# Reading a nanobody's interface with an ImmA/IrrE metallo-endopeptidase

The starting design is a 118-residue nanobody whose three binding loops lie against a mostly helical face of its target, an ImmA/IrrE family metallo-endopeptidase from Pseudoflavonifractor.

Target: MNKVSFSGICKKYGIRLHSFRAAEKYMKMVNLDPSKSSGYSVYQNNPIILYDDERPIEEIRFTVAHELGHILLGHLNYRQKDGVIPEWAEQEANTFASVLIANEILKQCGKGDFTK

Starting nanobody: QVQLVESGGGLVQAGGSLRLSCAASGSVSSILTTGWYRQAPGKERELVAAIISADGRIYYADSVKGRFTISRDNAKNTVYLQMNSLKPEDTAVYYCAAANLDDNRRYWGQGTQVTVSS

Computed backbone of the complex, before any changes:
């Protein structure tokens, strides 16, 4: 499992992560353009996060945290027909991603004291 | 579906404290995140604090850090916002909101007025 998955949260809620490369057929079918974004979040019986696996790892981490923010904050039902999520929701997801990443760093730094 | 009921708002002098409650019912096991939002007159609604159900991770807006505390009582399906050192700029309608996994919708309470007088 790679460091970009936030796997505890994703496992608990059945959130699946797929790289753009692994999801190429699906993305074509639903007209998600991998050149227009570093990530997408969609709902298809369960929440799915798609991310560009060719980007640097720290960009991927932020992208996944951002898309996870959309899912955790309930933004996907506000998606427009063209796939665009409202600006207010993008700002919420950016702010929330910063908290998720900071908490992940603190968790790594306190690995021996995790339960404290 | 999730139903949310806020309580605890009111009028308080600057420097005072209030505790807001958000009681959830319905599909409570599907709640991903519970958050407090506020909307002052003429302003957009803003996220103030949130707690993730899975592991209790907490977010605070910069404007309330150190003064507000969000907490959750899982047995009561209730999320609290303890608001200390209140300022007139904290005056707003406070809304509880919960994101639901099953339909990926955000559900809102009706809101509770908090008024901080100088």
């Amino acid at each position: 499992m790679n460091k970009v998955s936030f796997s505890g949260i994703c496992k608990k809620y059945g959130i699946r992560l797929h790289s753009f490369r692994a999801a190429e057929k699906y993305m074509k079918m639903v007209n998600l353009d991998p050149s227009k974004s570093s990530g997408y979040s969609v709902y298809q019986n369960n929440p799915i996060i798609l991310y560009d696996d060719e980007r640097p790892i720290e960009e991927i981490r932020f992208t996944v945290a951002h898309e996870l923010g959309h899912i955790l904050l309930g933004h996907l039902n506000y998606r427009q027909k063209d796939g665009v999520i409202p600006e207010w929701a993008e700002q919420e997801a950016n702010t929330f991603a910063s908290v998720l990443i900071a908490n992940e760093i603190l968790k790594q730094c306190g690995k021996g004291d995790f339960t404290k | 579906q999730v139903q949310l009921v806020e309580s605890g708002g009111g009028l308080v002098q600057a420097g005072g404290s209030l505790r807001l409650s958000c009681a959830a019912s319905g599909s409570v096991s599907s709640i991903l995140t519970t958050g407090w939002y506020r909307q002052a007159p003429g302003k957009e609604r803003e996220l103030v604090a949130a707690i993730i159900s899975a592991d209790g991770r907490i977010y605070y807006a910069d404007s309330v850090k150190g003064r507000f505390t969000i907490s959750r009582d899982n047995a009561k399906n209730t999320v609290y916002l303890q608001m200390n050192s209140l300022k007139p700029e904290d005056t707003a309608v406070y809304y509880c909101a919960a994101a639901n996994l099953d339909d990926n919708r955000r559900y809102w309470g009706q809101g509770t007025q908090v008024t901080v007088s100088s």

Numbering runs sequentially along each chain and follows no antibody scheme. CDR1 sits against the target's Y13, I71 and L72. CDR2 covers its I9 to Y13 stretch and the helix bearing F96 and V99, while CDR3 reaches its Y43, L73 to N77, and E92. All structures and binding outcomes here come from computation, and none has been measured.

Each mutant is built on the current lead and compared with it. Mutations are always in the nanobody.

## L to S at position 32, Y to L at 59, L to A at 101

Problem: L32 rests on the target's Y13, I71 and L72, and Y59 on its T95, F96 and V99. L101 meets its Y13, Y43 and P47. What happens when all three shrink?

Solution: The mutant is expected to be a weaker binder. S32 gains a hydrogen bond to the target's L72 backbone but loses I71, L59 loses T95, and A101 keeps only Y13. New contacts elsewhere apparently cannot repay the lost packing.

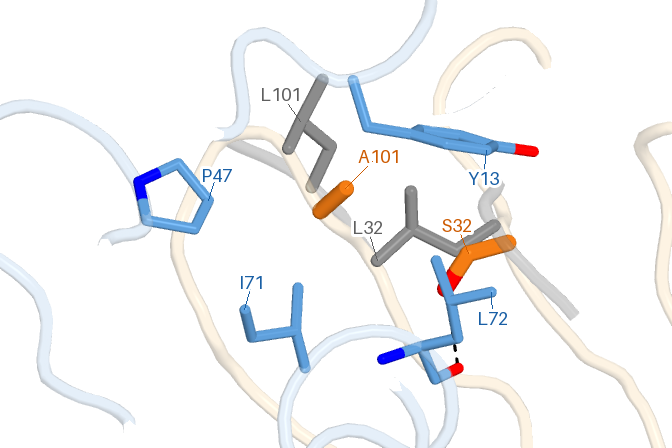
Positions 32 (L to S) and 101 (L to A) near Y13, P47, I71 and L72, with old side chains gray, new ones orange and target residues blue. The close-ups each come from a single predicted structure, whose polar contacts are dashed; only those that persist from model to model count as bonds in the text.

## S to T at position 53, A to G at 54, I to L at 58

Problem: A54 lies against the target's K12 and Y13, with a backbone hydrogen bond to Y13. S53 and I58 only graze the target. Do such modest mutations matter?

Solution: Predicted binding is weaker. T53 and L58 stay peripheral, while G54 loses both packing and hydrogen bond. The missing methyl group and looser backbone are plausible causes, though not isolated.

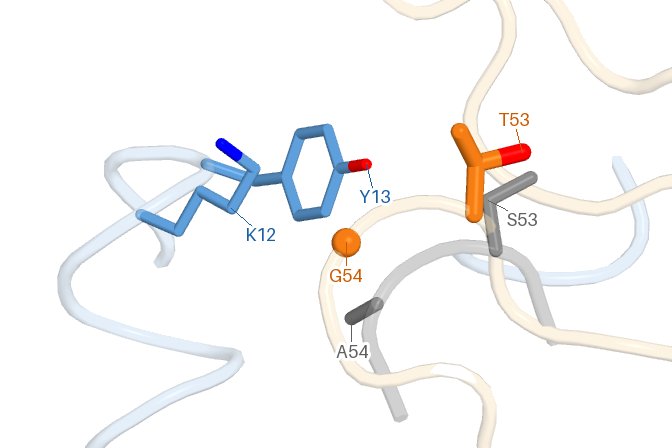
Positions 54 (A to G) and 53 (S to T) beside target K12 and Y13.

## R to N at position 106

Problem: R106 hydrogen-bonds to the target's L73 backbone, leans on its W88 and forms a salt bridge with its E92. Can asparagine stand in?

Solution: The mutation is predicted to be severely damaging, leaving no reliable binding pose. A short, neutral side chain probably lacks the reach and charge this spot favors.

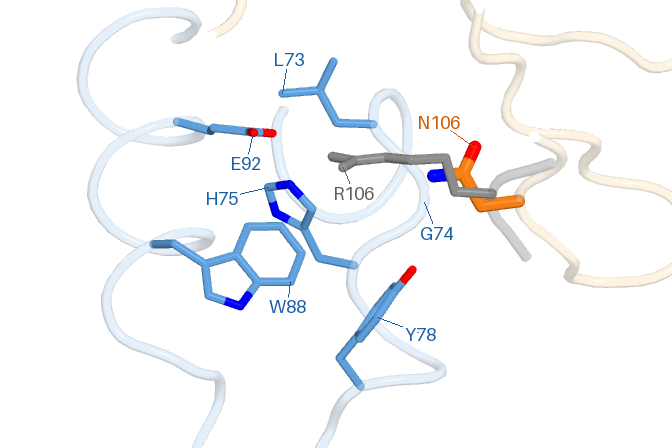
R to N at position 106, overlaid on the earlier pose near target L73, W88 and E92.

## I to F at position 52, A to G at 54, R to H at 105

Problem: I52 contacts the target's L72 and F96, A54 its K12 and Y13, and R105 its N77. How do two rings and a glycine fare?

Solution: Predicted binding is much weaker, and the placement becomes uncertain. F52 may crowd its hydrophobic site, but any of the three could be responsible.

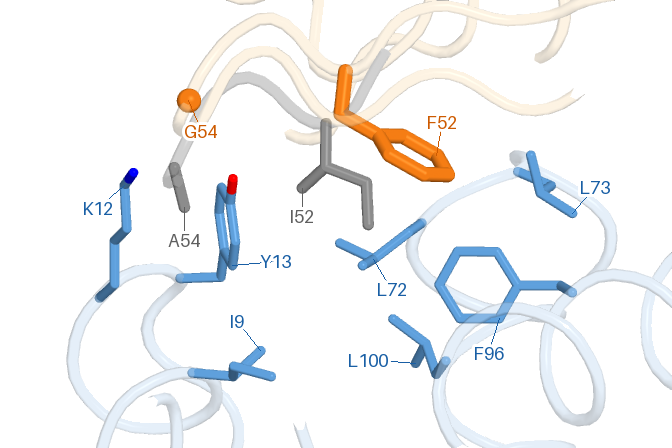
Positions 52 (I to F) and 54 (A to G) near target Y13, L72 and F96.

## T to E at position 33, Y to N at 59, D to Y at 102

Problem: T33 hydrogen-bonds to the target's L72 backbone, Y59 covers its T95, F96 and V99, and D102's backbone bonds to its Y43. What follows from changing every loop?

Solution: This is expected to hurt badly, and no dependable pose emerges. Glutamate cannot ordinarily donate threonine's hydrogen bond, and asparagine offers little hydrophobic cover, so several causes are possible.

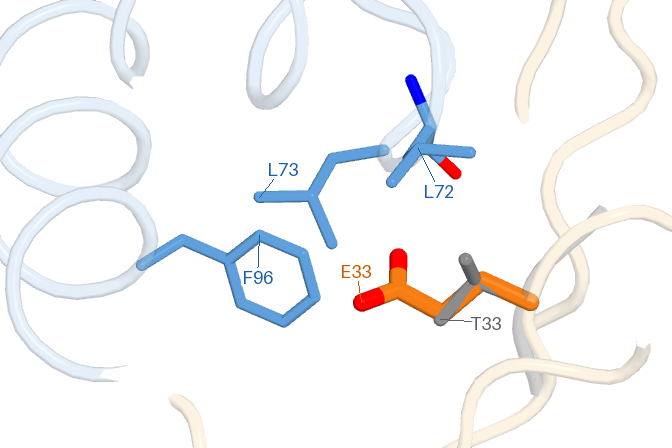
T to E at position 33, overlaid on the earlier pose near target L72, L73 and F96.

## N to L at position 100, D to R at 103, R to K at 106

Problem: The nanobody's N100 has no lasting contact, D103 brushes the target's Y43, and R106 engages its L73, W88 and E92. How does CDR3 respond?

Solution: The mutant is expected to be a stronger binder and becomes the current lead, carrying all three mutations forward. The new leucine makes no steady contact, and K106 keeps only the L73 bond. R103 packs on the target's Y43 and bonds through its backbone to Y43 and N77. N104 gains contacts with target I71, G74 and N77, while L101 and D102 release their Y43 bonds. The loop seems to settle into a better seat.

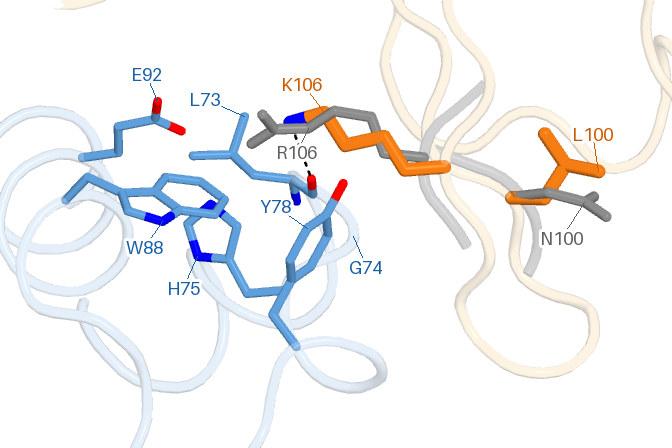
Positions 106 (R to K) and 100 (N to L), with target L73, W88 and E92.

## L to F at position 32

Problem: L32 nestles among the target's Y13, I71 and L72. Is a larger hydrophobic residue welcome?

Solution: Predicted binding is far weaker, with no trustworthy pose. The site probably fits leucine too closely to accept a rigid ring.

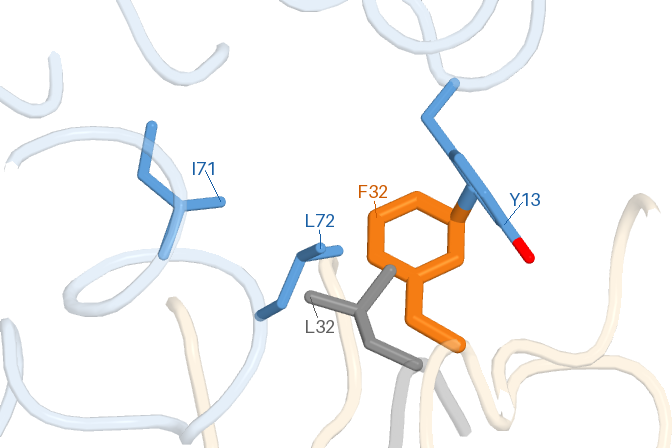
L to F at position 32 among target Y13, I71 and L72.

## I to V at position 52, R to W at 103, R to P at 105

Problem: In the current lead, I52 touches the target's F96, R103 holds its Y43 and N77, and R105 skims N77. What do these replacements bring?

Solution: Together they are predicted to be highly damaging, and the nanobody finds no clear position. Bulky tryptophan or backbone-constraining proline could distort CDR3, though valine may also contribute.

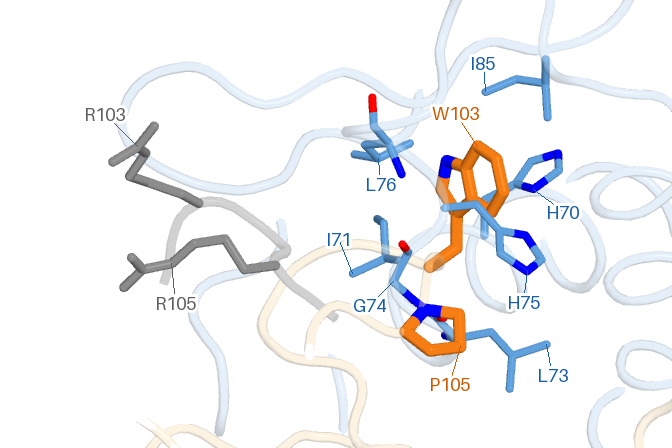
Positions 103 (R to W) and 105 (R to P), overlaid on the earlier pose near target G74, H75 and L76.

## R to Y at position 57, R to L at 103, N to L at 104

Problem: R57 now rests on the target's L100, and R103 on its Y43. N104 hydrogen-bonds to its I71, L76 and N77. Can more hydrophobic residues serve?

Solution: The mutant is expected to be a much weaker binder, without a settled pose. Leucine cannot reproduce N104's side-chain hydrogen bonds, which is one likely cost among the three mutations.

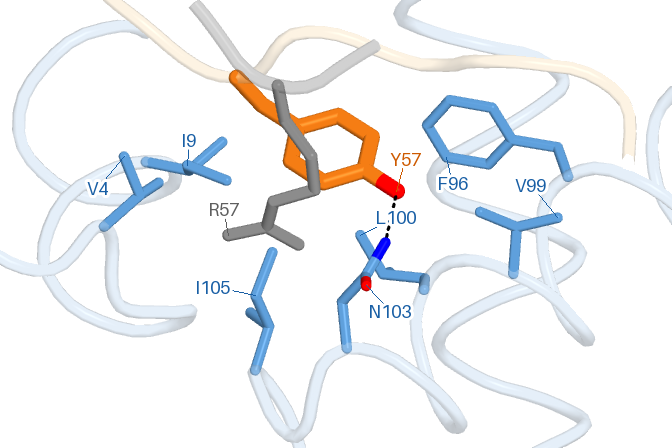
R to Y at position 57 near target V99, L100 and N103.

## I to A at position 31, I to W at 52, A to S at 54

Problem: I31 lightly touches the target's Y13, I52 meets its F96, and A54 packs against and bonds to Y13. How does redistributing bulk play out?

Solution: It is expected to hurt greatly, and no convincing complex forms. Tryptophan may be too big for position 52, but its effect is not separated from the others.

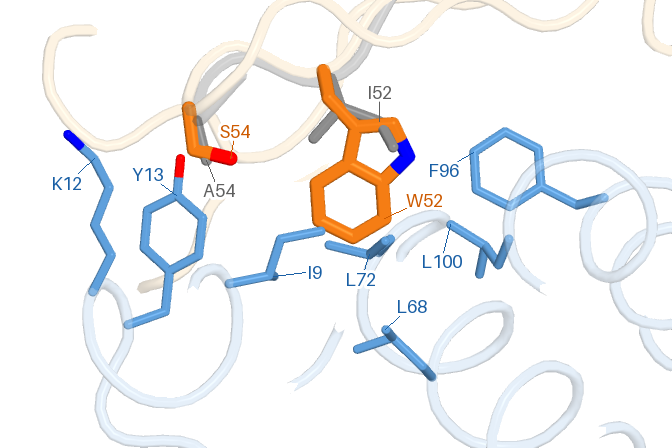
Positions 52 (I to W) and 54 (A to S), overlaid on the earlier pose near target Y13, L72 and F96.

## T to N at position 33

Problem: T33 hydrogen-bonds to the target's L72 backbone. Will another small donor do?

Solution: Predicted binding is much weaker, and the pose is unresolved. The bond probably depends on threonine's short reach and branched shape.

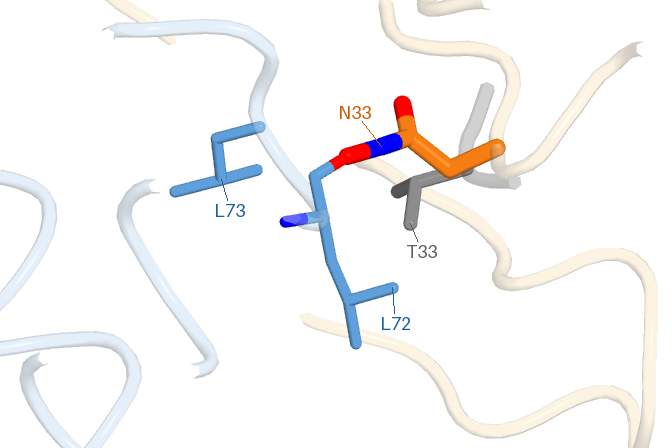
T to N at position 33 beside target L72 and L73.

## R to S at position 57

Problem: R57 leans on the target's L100. What if it becomes small and neutral?

Solution: The mutation is predicted to be advantageous and joins the current lead. S57 hydrogen-bonds to the target's N103, the nanobody's A50 reaches target F96, and D55 forms a salt bridge with target K107. Arginine lay near that lysine in the starting design, so removing it may relieve repulsion and crowding.

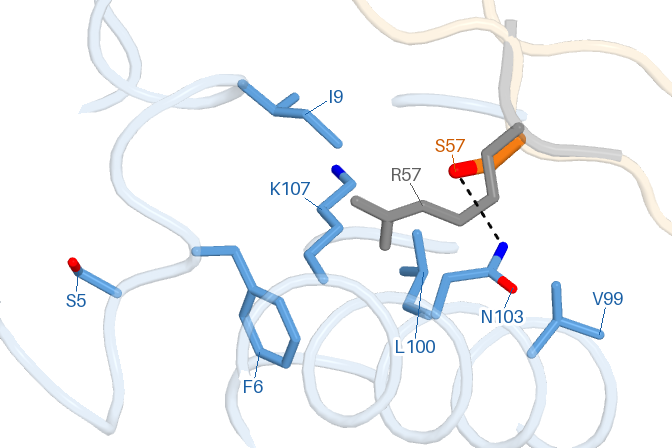
R to S at position 57 near target L100, N103 and K107.

## K to R at position 106

Problem: K106 makes one hydrogen bond, to the target's L73 backbone. What does restoring arginine do?

Solution: The mutant is expected to be a weaker binder. R106 keeps that bond, packs on the target's Y78 and W88, and regains the E92 salt bridge. These added contacts do not explain the result, but the comparison does single out lysine as preferred in this lead.

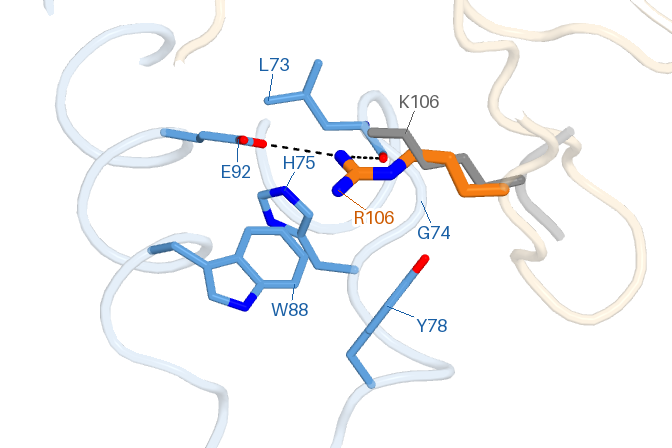
K to R at position 106 near target L73, Y78, W88 and E92.

## D to Y at position 102

Problem: D102 now makes only glancing contact with the target's Y43. Is this position free to vary?

Solution: Tyrosine is predicted to be very damaging. It still just grazes Y43, while R103 and N104 lose their backbone bonds to target N77 and D55 loses its salt bridge. Aspartate may therefore support the loop's shape.

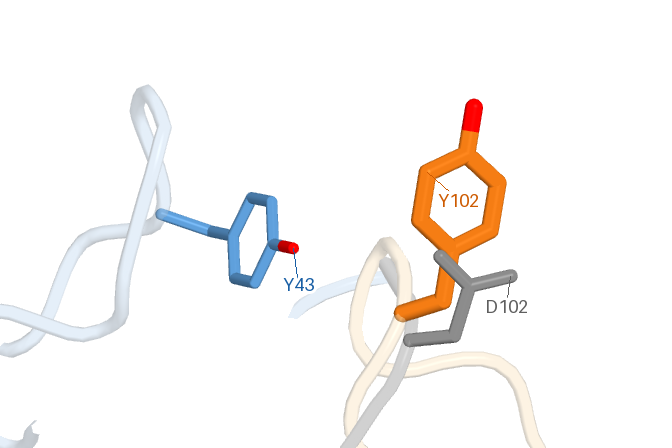
D to Y at position 102 beside target Y43.

## Y to E at position 59

Problem: Y59 spreads over the target's T95, F96 and V99. How does a charge fare here?

Solution: Predicted binding is far weaker, and no credible pose remains. Glutamate probably suits this largely hydrophobic patch poorly. Mutants carrying leucine or asparagine here also fell behind, consistent with a preference for the ring.

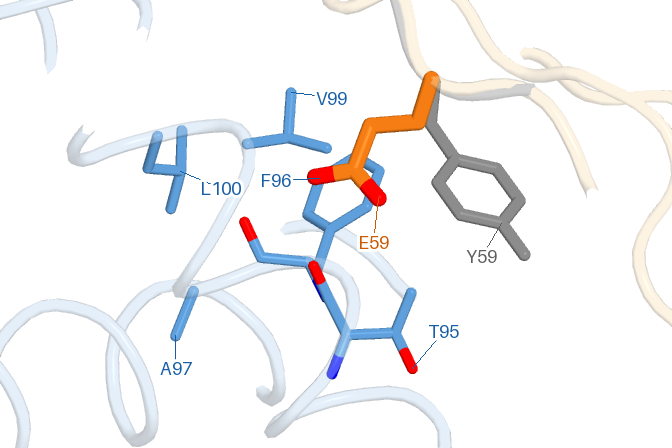
Y to E at position 59, overlaid on the earlier pose near target T95, F96 and V99.

## I to V at position 52

Problem: I52 again spans the target's L72 and F96. Does one carbon matter?

Solution: Removing it is expected to hurt. V52 keeps F96 but loses L72, and the A50 contact and D55 salt bridge disappear. Since mutants with larger rings here also suffered, isoleucine seems well matched in size.

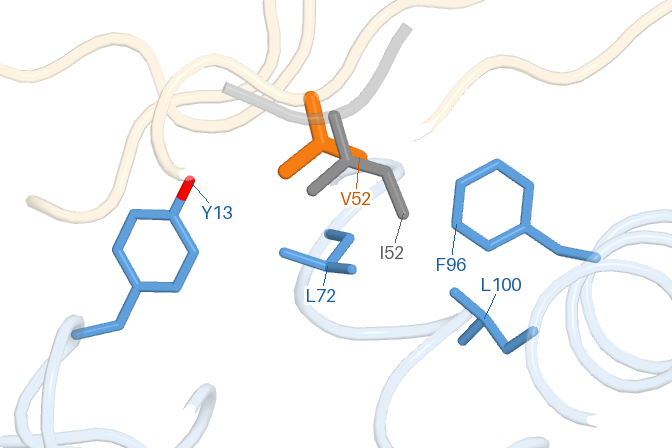
I to V at position 52 near target L72 and F96.

## The resulting design and what the target wants

The best design carries R to S at position 57, N to L at 100, D to R at 103 and R to K at 106. It is expected to be a much stronger binder than the start, with moderate confidence in its modelled interface.

Final nanobody: QVQLVESGGGLVQAGGSLRLSCAASGSVSSILTTGWYRQAPGKERELVAAIISADGSIYYADSVKGRFTISRDNAKNTVYLQMNSLKPEDTAVYYCAAALLDRNRKYWGQGTQVTVSS

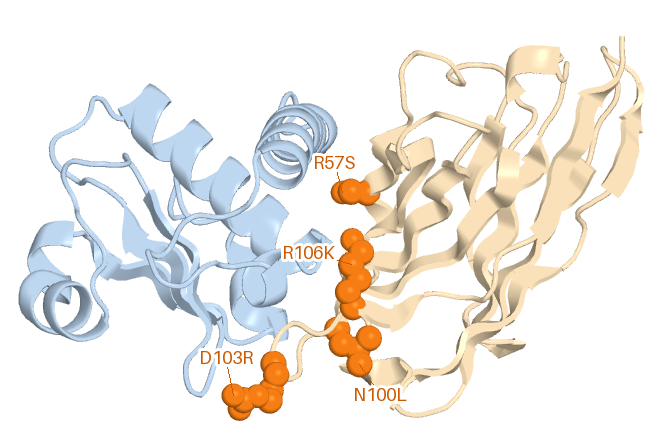
The final complex, with the target pale blue, the nanobody pale orange and mutated side chains as orange spheres.

The predictions favor closely fitted hydrophobic residues on the nanobody: leucine at 32 against the target's Y13, I71 and L72, isoleucine at 52 between its L72 and F96, and tyrosine at 59 over its F96 and V99. A54 and L101 also cover target Y13, though neither was changed alone.

They also favor hydrogen bonds to the target's backbone from I71 to L76, supplied by threonine at 33, asparagine at 104 and lysine at 106. R103 adds backbone bonds to target Y43 and N77, and aspartate at 102 appears to support the arrangement. Near the target's N103 and K107, a small polar residue at 57 works well beside D55.

The changes to avoid are extra bulk at 32 or 102, resizing 52, replacing T33, negative charge at 59, arginine at 57 and a short neutral residue at 106. Good fit appears to matter more here than added contacts.